Designing a minibinder for a phage XkdN-like protein

A loop proline, with a tyrosine beside it and several aspartates nearby, marks this site on the phage XkdN-like protein from Eubacteriales. The binder is a three-helix protein of 73 residues. All structures and outcomes here are computed predictions, and no binding has been measured.

Target sequence: MEQNKEDVFKRFLAKAEKRAEEKKIHRTCLVRVPSMDERIRIRGLSKQEIAEVSEIDNTDDPYAGDKYSVYIATVEPDLKAVAKQMKEDGNIQEYTDVVDIFEIYEIRQMAEKIMELSGVSGKNKIEVIEESLKN

Starting binder: MSVDEIARRLQRRAREAAREEFGDFYRTPLGRAYYAFRAFVFLLYDAKQAGKVTKEEAKRLRKEFRRQLFSNV

Predicted starting complex, target first:
Amino acid sequence: MEQNKEDVFKRFLAKAEKRAEEKKIHRTCLVRVPSMDERIRIRGLSKQEIAEVSEIDNTDDPYAGDKYSVYIATVEPDLKAVAKQMKEDGNIQEYTDVVDIFEIYEIRQMAEKIMELSGVSGKNKIEVIEESLKN
Amino acid sequence: MSVDEIARRLQRRAREAAREEFGDFYRTPLGRAYYAFRAFVFLLYDAKQAGKVTKEEAKRLRKEFRRQLFSNV
Repeated sequence: MEQNKEDVFKRFLAKAEKRAEEKKIHRTCLVRVPSMDERIRIRGLSKQEIAEVSEIDNTDDPYAGDKYSVYIATVEPDLKAVAKQMKEDGNIQEYTDVVDIFEIYEIRQMAEKIMELSGVSGKNKIEVIEESLKN
Repeated sequence: MSVDEIARRLQRRAREAAREEFGDFYRTPLGRAYYAFRAFVFLLYDAKQAGKVTKEEAKRLRKEFRRQLFSNV
């Protein structure tokens, strides 16, 4: 079958333009958190934000990075506003402590989904169609 | 076993765990660094709780591995 170079170009261009537009927005998803019976909207992180997560240093809590990612990535409800109120009420010491209202397994699962939304994990792979021997 | 040898074993195990769980071929350089580092944090915590490294050693090893992993991302 003859492939028209203009058709291939137009098809790829259309896909490229769609992809560029999709990359301008954060991916989000809505998750149900069983312990609170609440629906929570989370987003993916930028490259800089992922680096910030890795900088969280708490030798007494190996989940501190996961907790930080949940804190910054929760867009609904406004978890930062909740944290401010709880700190003012004396219920938490640091703003990120608000995340402790969730169970550890929920924090793990949210953090993993956040990273999936960030595009740093995935199941898709390229398919090699043709190759030649090289030594 | 020296602290440096413990660190090397934990670093290797962290990279292996991340590869097994998330697949090495489909991860961006950033994702590979993140998941290897995350696995290391948990392994290092276990080593500290078992008395194999001190708190100060754990802080140093964590910083060193983070620097190593994120230097090229």

Every mutation is in the binder, and residues on the other chain are marked as the target's. Each variant is made from and compared with the template, the best design so far. Its mutations carry forward only if it improves on that template.

Arg66, in helix 3, forms a salt bridge with target Glu55 and hydrogen bonds with target Ser54 and the Ala51 backbone. Does Arg66Asn give the target a stronger partner? No, the prediction is a weaker one. Asparagine bonds only to target Ser54, probably lacking the reach and charge to do more.

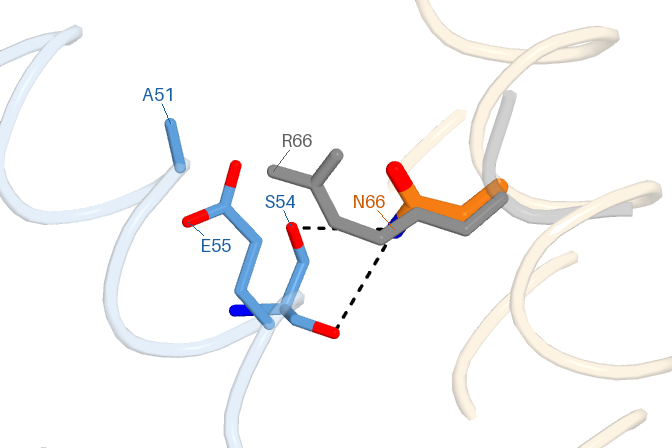
Arg66Asn, with the old side chain gray, the new one orange, and target Ala51, Ser54 and Glu55 blue. Here and below, any dashes link polar atoms that lie close in one sampled model; the description keeps to bonds found in a majority of the models.

In helix 2, Arg38 pairs with target Asp66, and Val41 rests on target Pro62. Is Arg38Trp with Val41Ile a gain, a loss or neutral for binding? A predicted loss. Isoleucine keeps its contact, while tryptophan hydrogen-bonds to target Asp66 and leans on target Arg108. The missing salt bridge may matter, though neither mutation is isolated.

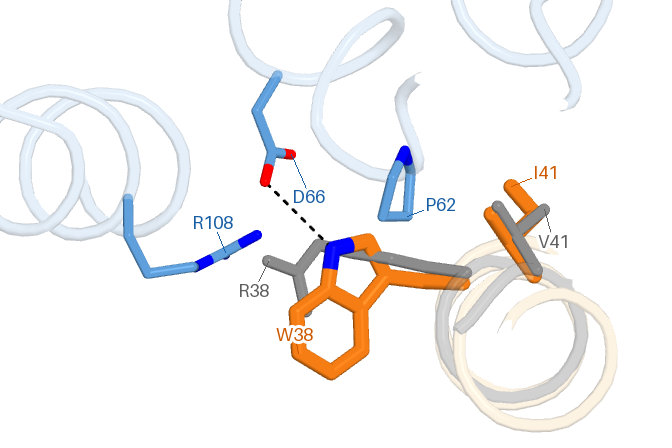
Arg38Trp and Val41Ile beside target Pro62, Asp66 and Arg108.

Lys48, in helix 2, bonds to the target's Thr59 backbone and pairs with its Asp60. Does the Lys48Leu variant retain less affinity than the template? No, predicted affinity is about the same. Leucine only grazes target Thr59, so the lysine's bonds appear dispensable.

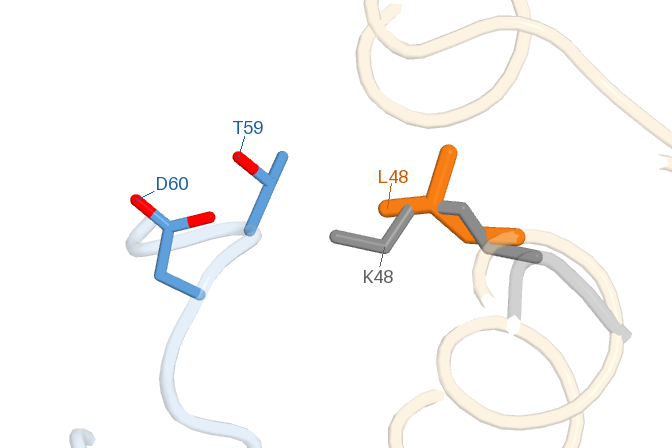
Lys48Leu beside target Thr59 and Asp60.

Arg66 spans target Ala51, Ser54 and Glu55. What happens to binding with Arg66Phe? It is predicted to decrease. The ring lies against target Ser54 and Glu55 but makes no hydrogen bond or salt bridge, suggesting that bulk cannot replace polar contacts here.

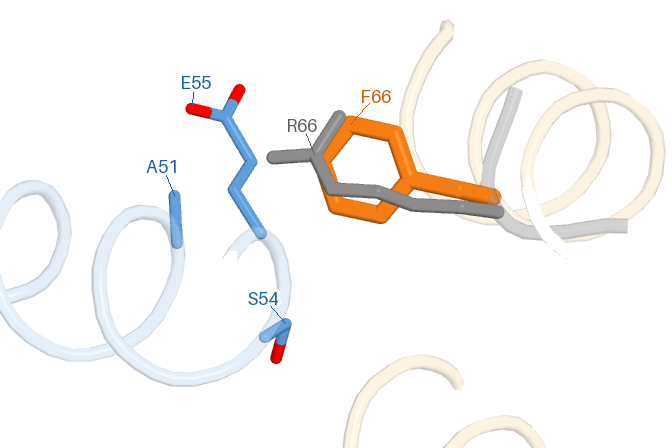
Arg66Phe beside target Ala51, Ser54 and Glu55.

Tyr34, in helix 2, covers target Ile50 and Met115, while Arg66 pairs with target Glu55. Does Tyr34Asp with Arg66Gln make a stronger partner? No, a far weaker one is predicted. The binder cannot be placed reliably, so its new contacts are unknown. Putting a charge against a hydrophobic patch while removing a salt bridge is a plausible cause.

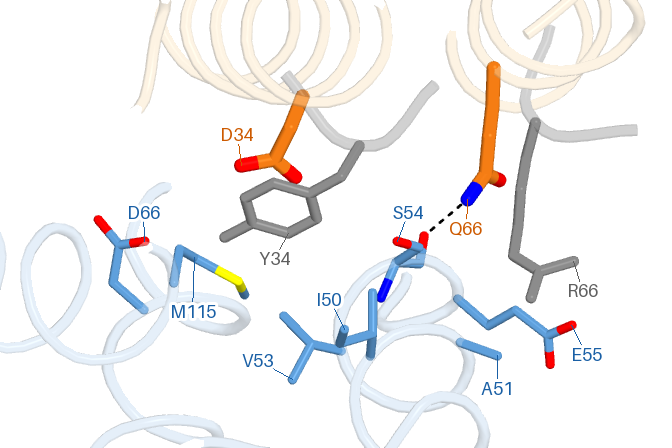
Tyr34Asp and Arg66Gln with target residues including Ile50, Ser54, Glu55 and Met115.

Phe42, in helix 2, sits against target Pro62 and Tyr63, and Lys55, in helix 3, contacts target Thr59 and Asp60. Is Phe42Leu with Lys55Ile a gain, a loss or neutral? A loss in computed binding. Leucine keeps both neighbors, but isoleucine gives up the salt bridge to target Asp60. Either the lost ring or the lost charge could be responsible.

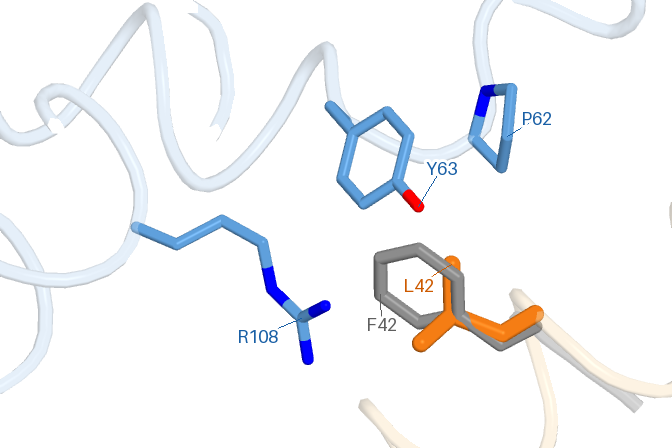
Phe42Leu beside target Pro62, Tyr63 and Arg108.

Gly31, in helix 2, scarcely reaches target Val120. Does the Gly31Phe variant retain less affinity? No, modelled affinity is about equal. The ring meets target Ile50, Met115, Ser118 and Gly119, but binder Leu30 loses target Val120. The new packing may simply trade against the old.

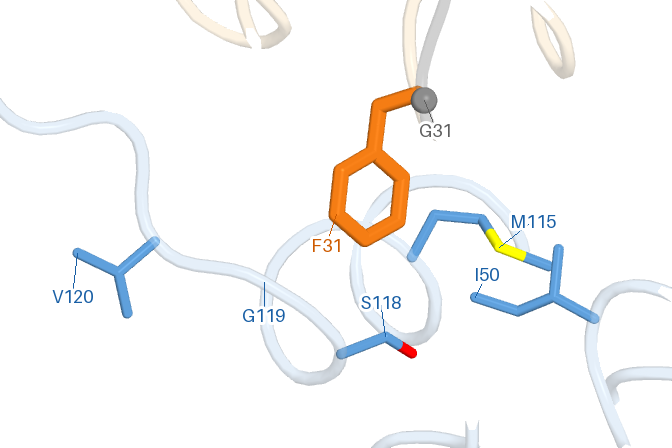
Gly31Phe among target Ile50, Met115, Ser118, Gly119 and Val120.

In the loop after helix 1, Phe25 has no lasting target contact and Tyr26 just brushes target Gly122. What happens to binding with Phe25Lys and Tyr26Pro? It is predicted to increase, and this variant becomes the template. Proline rests on target Lys125, lysine finds no steady partner, and binder Tyr35 loses target Met115. Proline may stiffen the loop in a useful shape, but the credit belongs to the pair.

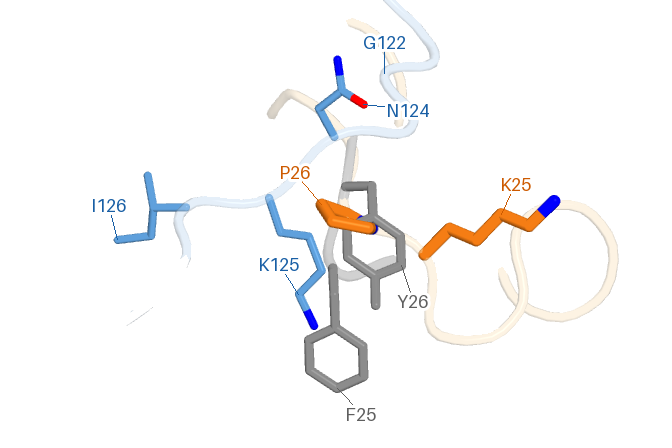
Phe25Lys and Tyr26Pro with target Gly122, Asn124, Lys125 and Ile126.

In this template, Lys55 lies against target Thr59. Does Lys55Arg give the target a stronger partner? No, a roughly equivalent one is predicted. Arginine adds a hydrogen bond to target Thr59 and a salt bridge to target Asp60, which may only repay the cost of shedding water.

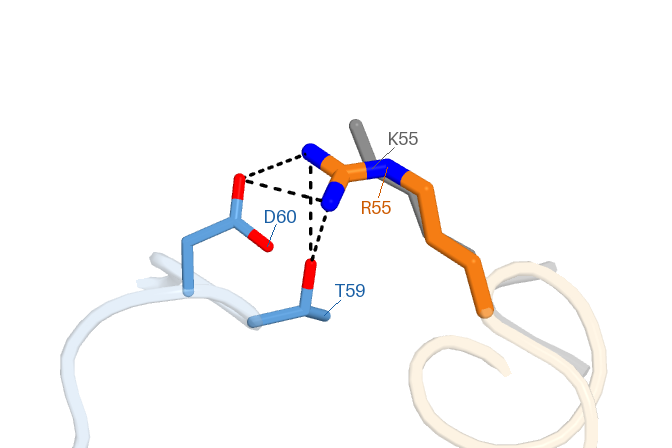
Lys55Arg beside target Thr59 and Asp60.

Tyr34 touches target Met115, and Arg38 pairs with target Asp66. Is Tyr34Phe with Arg38Lys a gain, a loss or neutral? A predicted loss. Phenylalanine meets target Ile50, Val53 and Met115. Lysine keeps the salt bridge but sits near positively charged target Arg108, and binder Pro26 loses target Lys125. Repulsion or the missing hydroxyl might explain the result.

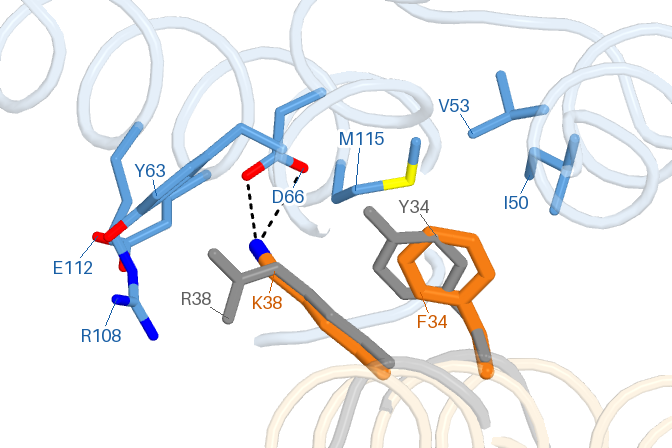
Tyr34Phe and Arg38Lys with target residues including Ile50, Asp66, Arg108 and Met115.

Phe22, in helix 1, touches target Ser121. Arg62, in helix 3, bonds to the target backbone at Ser54 and Ile56 and lies along target Asp57. Does Phe22Asp with Arg62His retain less affinity? No, about the same is expected. Aspartate has no steady contact, histidine keeps target Ile56 and Asp57, and binder Thr28 gains a backbone bond with target Val120. Opposing effects could be cancelling.

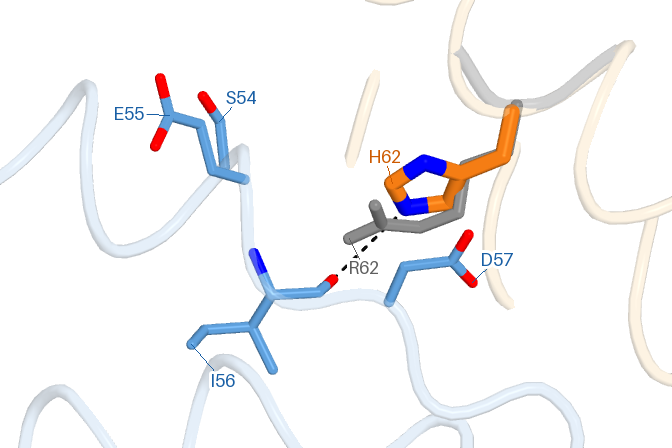
Arg62His beside target Ser54, Glu55, Ile56 and Asp57.

Phe42 covers target Pro62 and Tyr63, while Arg62 holds the target backbone. What happens with Phe42Ile and Arg62Ile? Predicted binding falls sharply. Ile42 keeps only target Tyr63, Ile62 makes no backbone bonds, and binder Arg66 loses its hydrogen bonds to target Ala51 and Ser54. These losses probably outweigh new contacts, including a salt bridge from binder Arg38 to target Glu112.

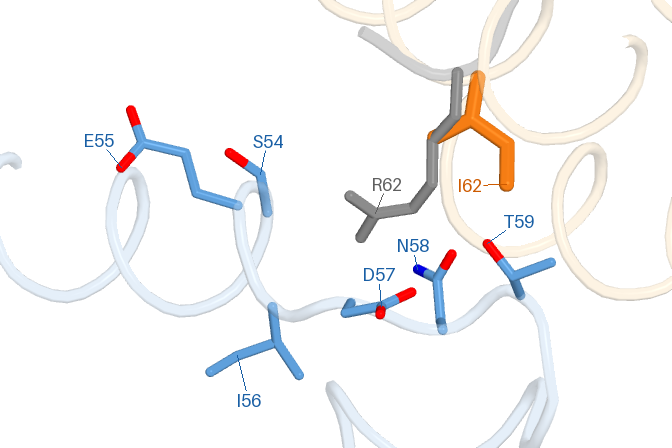
Arg62Ile beside the target stretch from Ser54 to Thr59.

Pro26 rests on target Lys125, and Phe37, in helix 2, on target Ser54. Does Pro26Ala with Phe37Asp make a stronger partner? No, a much weaker one is predicted. Neither new residue keeps a steady contact, and binder Leu30, Lys48 and Arg62 each lose some packing. A looser loop and a charge in place of a ring may together shift the binder.

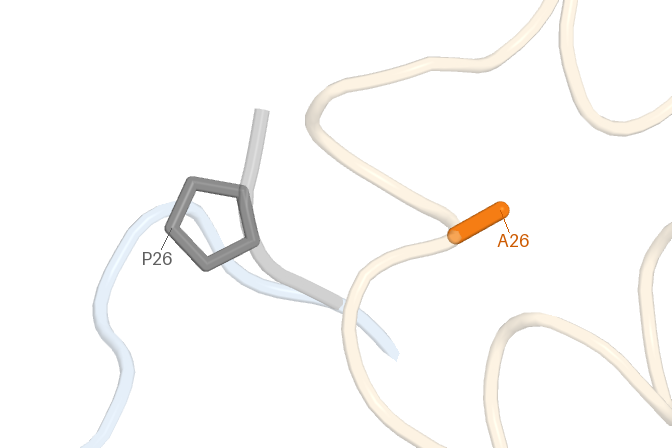
Pro26Ala, with the old binder laid onto the new pose and no target residue near enough to draw.

Arg27, in the binder loop, only skims target Val120. Does the Arg27Gln variant retain less affinity? No, computed affinity is essentially unchanged. Glutamine has no lasting partner, although binder Thr28 gains a bond to the target's Val120 backbone. The arginine seems to contribute little.

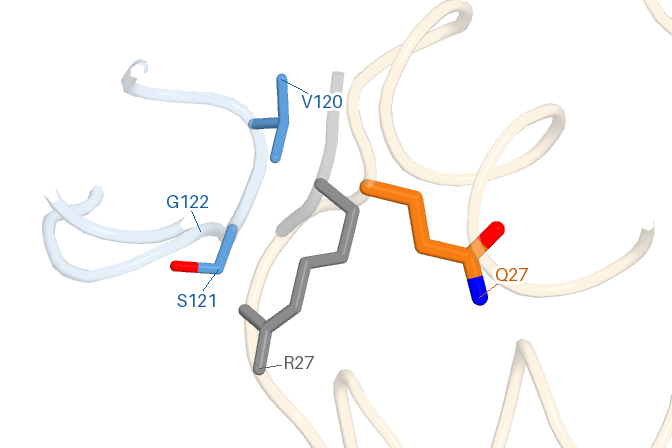
Arg27Gln beside target Val120, Ser121 and Gly122.

Arg38 pairs with target Asp66, and Arg62 contacts target Ser54, Ile56 and Asp57. What happens with Arg38His and Arg62Glu? Modelled binding decreases. Histidine replaces the salt bridge with a hydrogen bond, while glutamate bonds to target Asn58 but lies close to target Asp57. This acidic surface probably disfavors the combined shift toward negative charge.

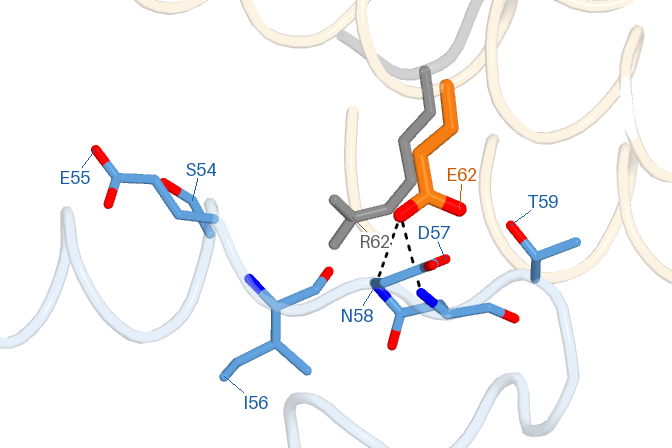
Arg62Glu beside the target stretch from Ser54 to Thr59.

Leu30, in helix 2, nestles among target Lys47, Ile50 and Val120. Does Leu30Trp give the target a stronger partner? No, the prediction is a far weaker one. Tryptophan keeps target Ile50 and Val120 but loses Lys47, and binder Pro26 leaves target Lys125. The large ring probably fits poorly and disturbs the neighboring loop.

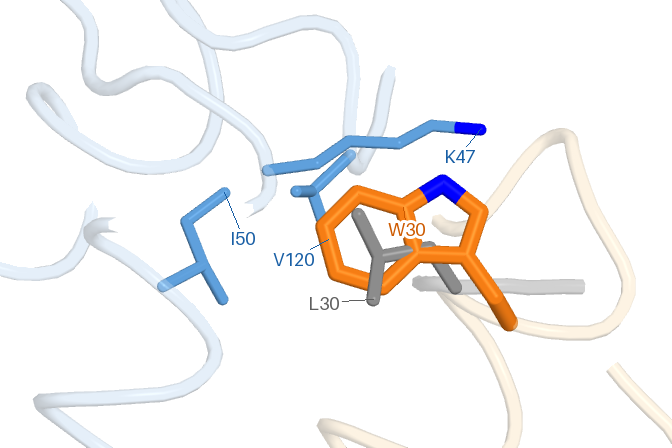
Leu30Trp among target Lys47, Ile50 and Val120.

Phe22 leans on target Ser121. Is Phe22Ala a gain, a loss or neutral? A predicted gain, and this variant becomes the template. Alanine has no steady target contact and binder Pro26 leaves target Lys125, but binder Thr28 now lies against target Val120 and bonds to it backbone to backbone. Removing the ring may let the loop settle. That bond also appears in the neutral variant combining Phe22Asp and Arg62His, so it does not guarantee a gain.

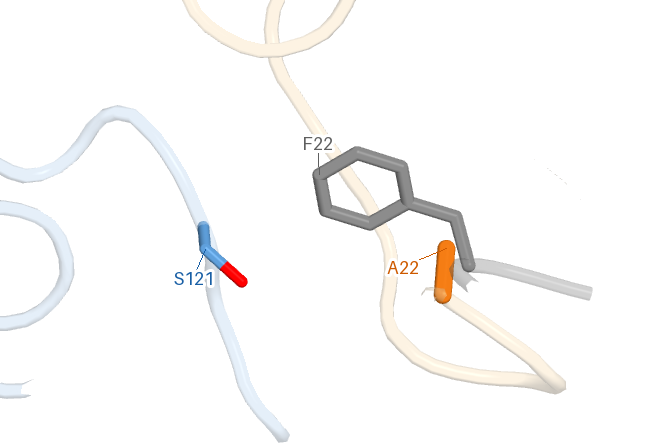
Phe22Ala beside target Ser121.

Tyr45, in helix 2, covers target Asp60 and Pro62, while Arg62 now adds a salt bridge with target Asp57 to its backbone bonds. Does Tyr45Pro with Arg62Met retain less affinity? Yes, less is predicted. Proline keeps only target Pro62, and methionine hardly reaches target Asn58 and Thr59. Lost polar bonds and a proline straining the helix could both contribute.

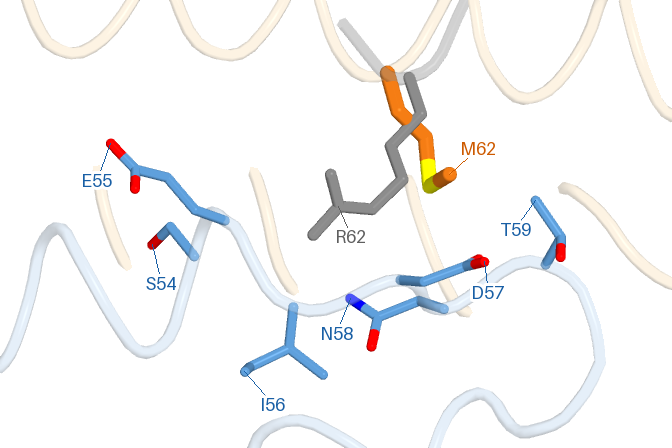
Arg62Met beside the target stretch from Ser54 to Thr59.

Pro26 now touches target Gly122 and Lys123, and Tyr35, in helix 2, contacts target Glu112 and Met115. What happens with Pro26Val and Tyr35Asp? Predicted binding stays about level. Valine keeps a backbone bond with target Gly122 and meets target Lys125, while aspartate has no steady partner. New packing of binder Tyr34 on target Val53 and binder Arg38 on target Arg108 may compensate.

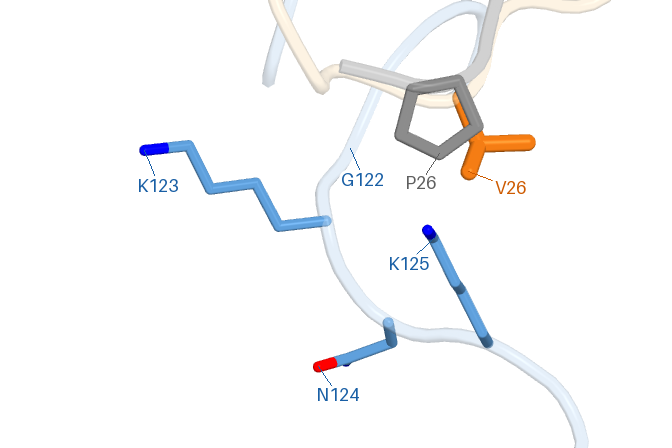
Pro26Val beside target Gly122, Lys123, Asn124 and Lys125.

The best design overall carries Phe22Ala, Phe25Lys and Tyr26Pro. It is predicted to bind far better than the starting binder, and its interface is modelled with confidence.

Final binder: MSVDEIARRLQRRAREAAREEAGDKPRTPLGRAYYAFRAFVFLLYDAKQAGKVTKEEAKRLRKEFRRQLFSNV

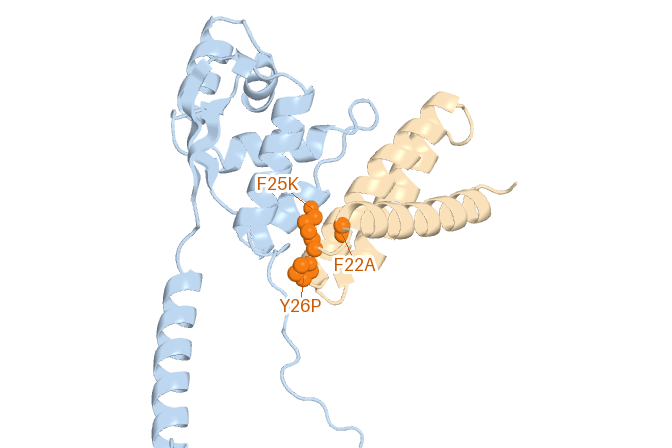
The final complex, with the target pale blue, the binder pale orange and side chains that differ from the start as orange spheres.

Against this target, the predictions favor a binder whose helix 2 supplies fitted hydrophobic packing. That means a moderately sized Leu30 among target Lys47, Ile50 and Val120, with aromatic Tyr34 on target Ile50 and Met115, Phe37 on target Ser54, and Phe42 and Tyr45 around target Pro62. They also favor long, positive hydrogen-bond donors, with binder Arg38, Arg62 and Arg66 facing target Asp66, Asp57 and Glu55 respectively, although histidine at position 62 is tolerated in one pairing. Of these positions, only 30 and 66 are tested alone, so the others are less certain.

Near the target loop from Val120 to Lys125, the predictions favor a small residue at binder position 22, along with Lys25 and Pro26. In the final model, the binder loop bonds backbone to backbone with target Val120 and Gly122, and binder Lys25 pairs with target Glu112. Binder positions 27, 31 and 48 tolerate the mutations tried, and position 55 accepts arginine. The predictions argue against an oversized residue at binder position 30 or the loss of arginine at 66 and, more tentatively, against aspartate at 34 or 37, proline at 45, and nonpolar or acidic side chains at 62.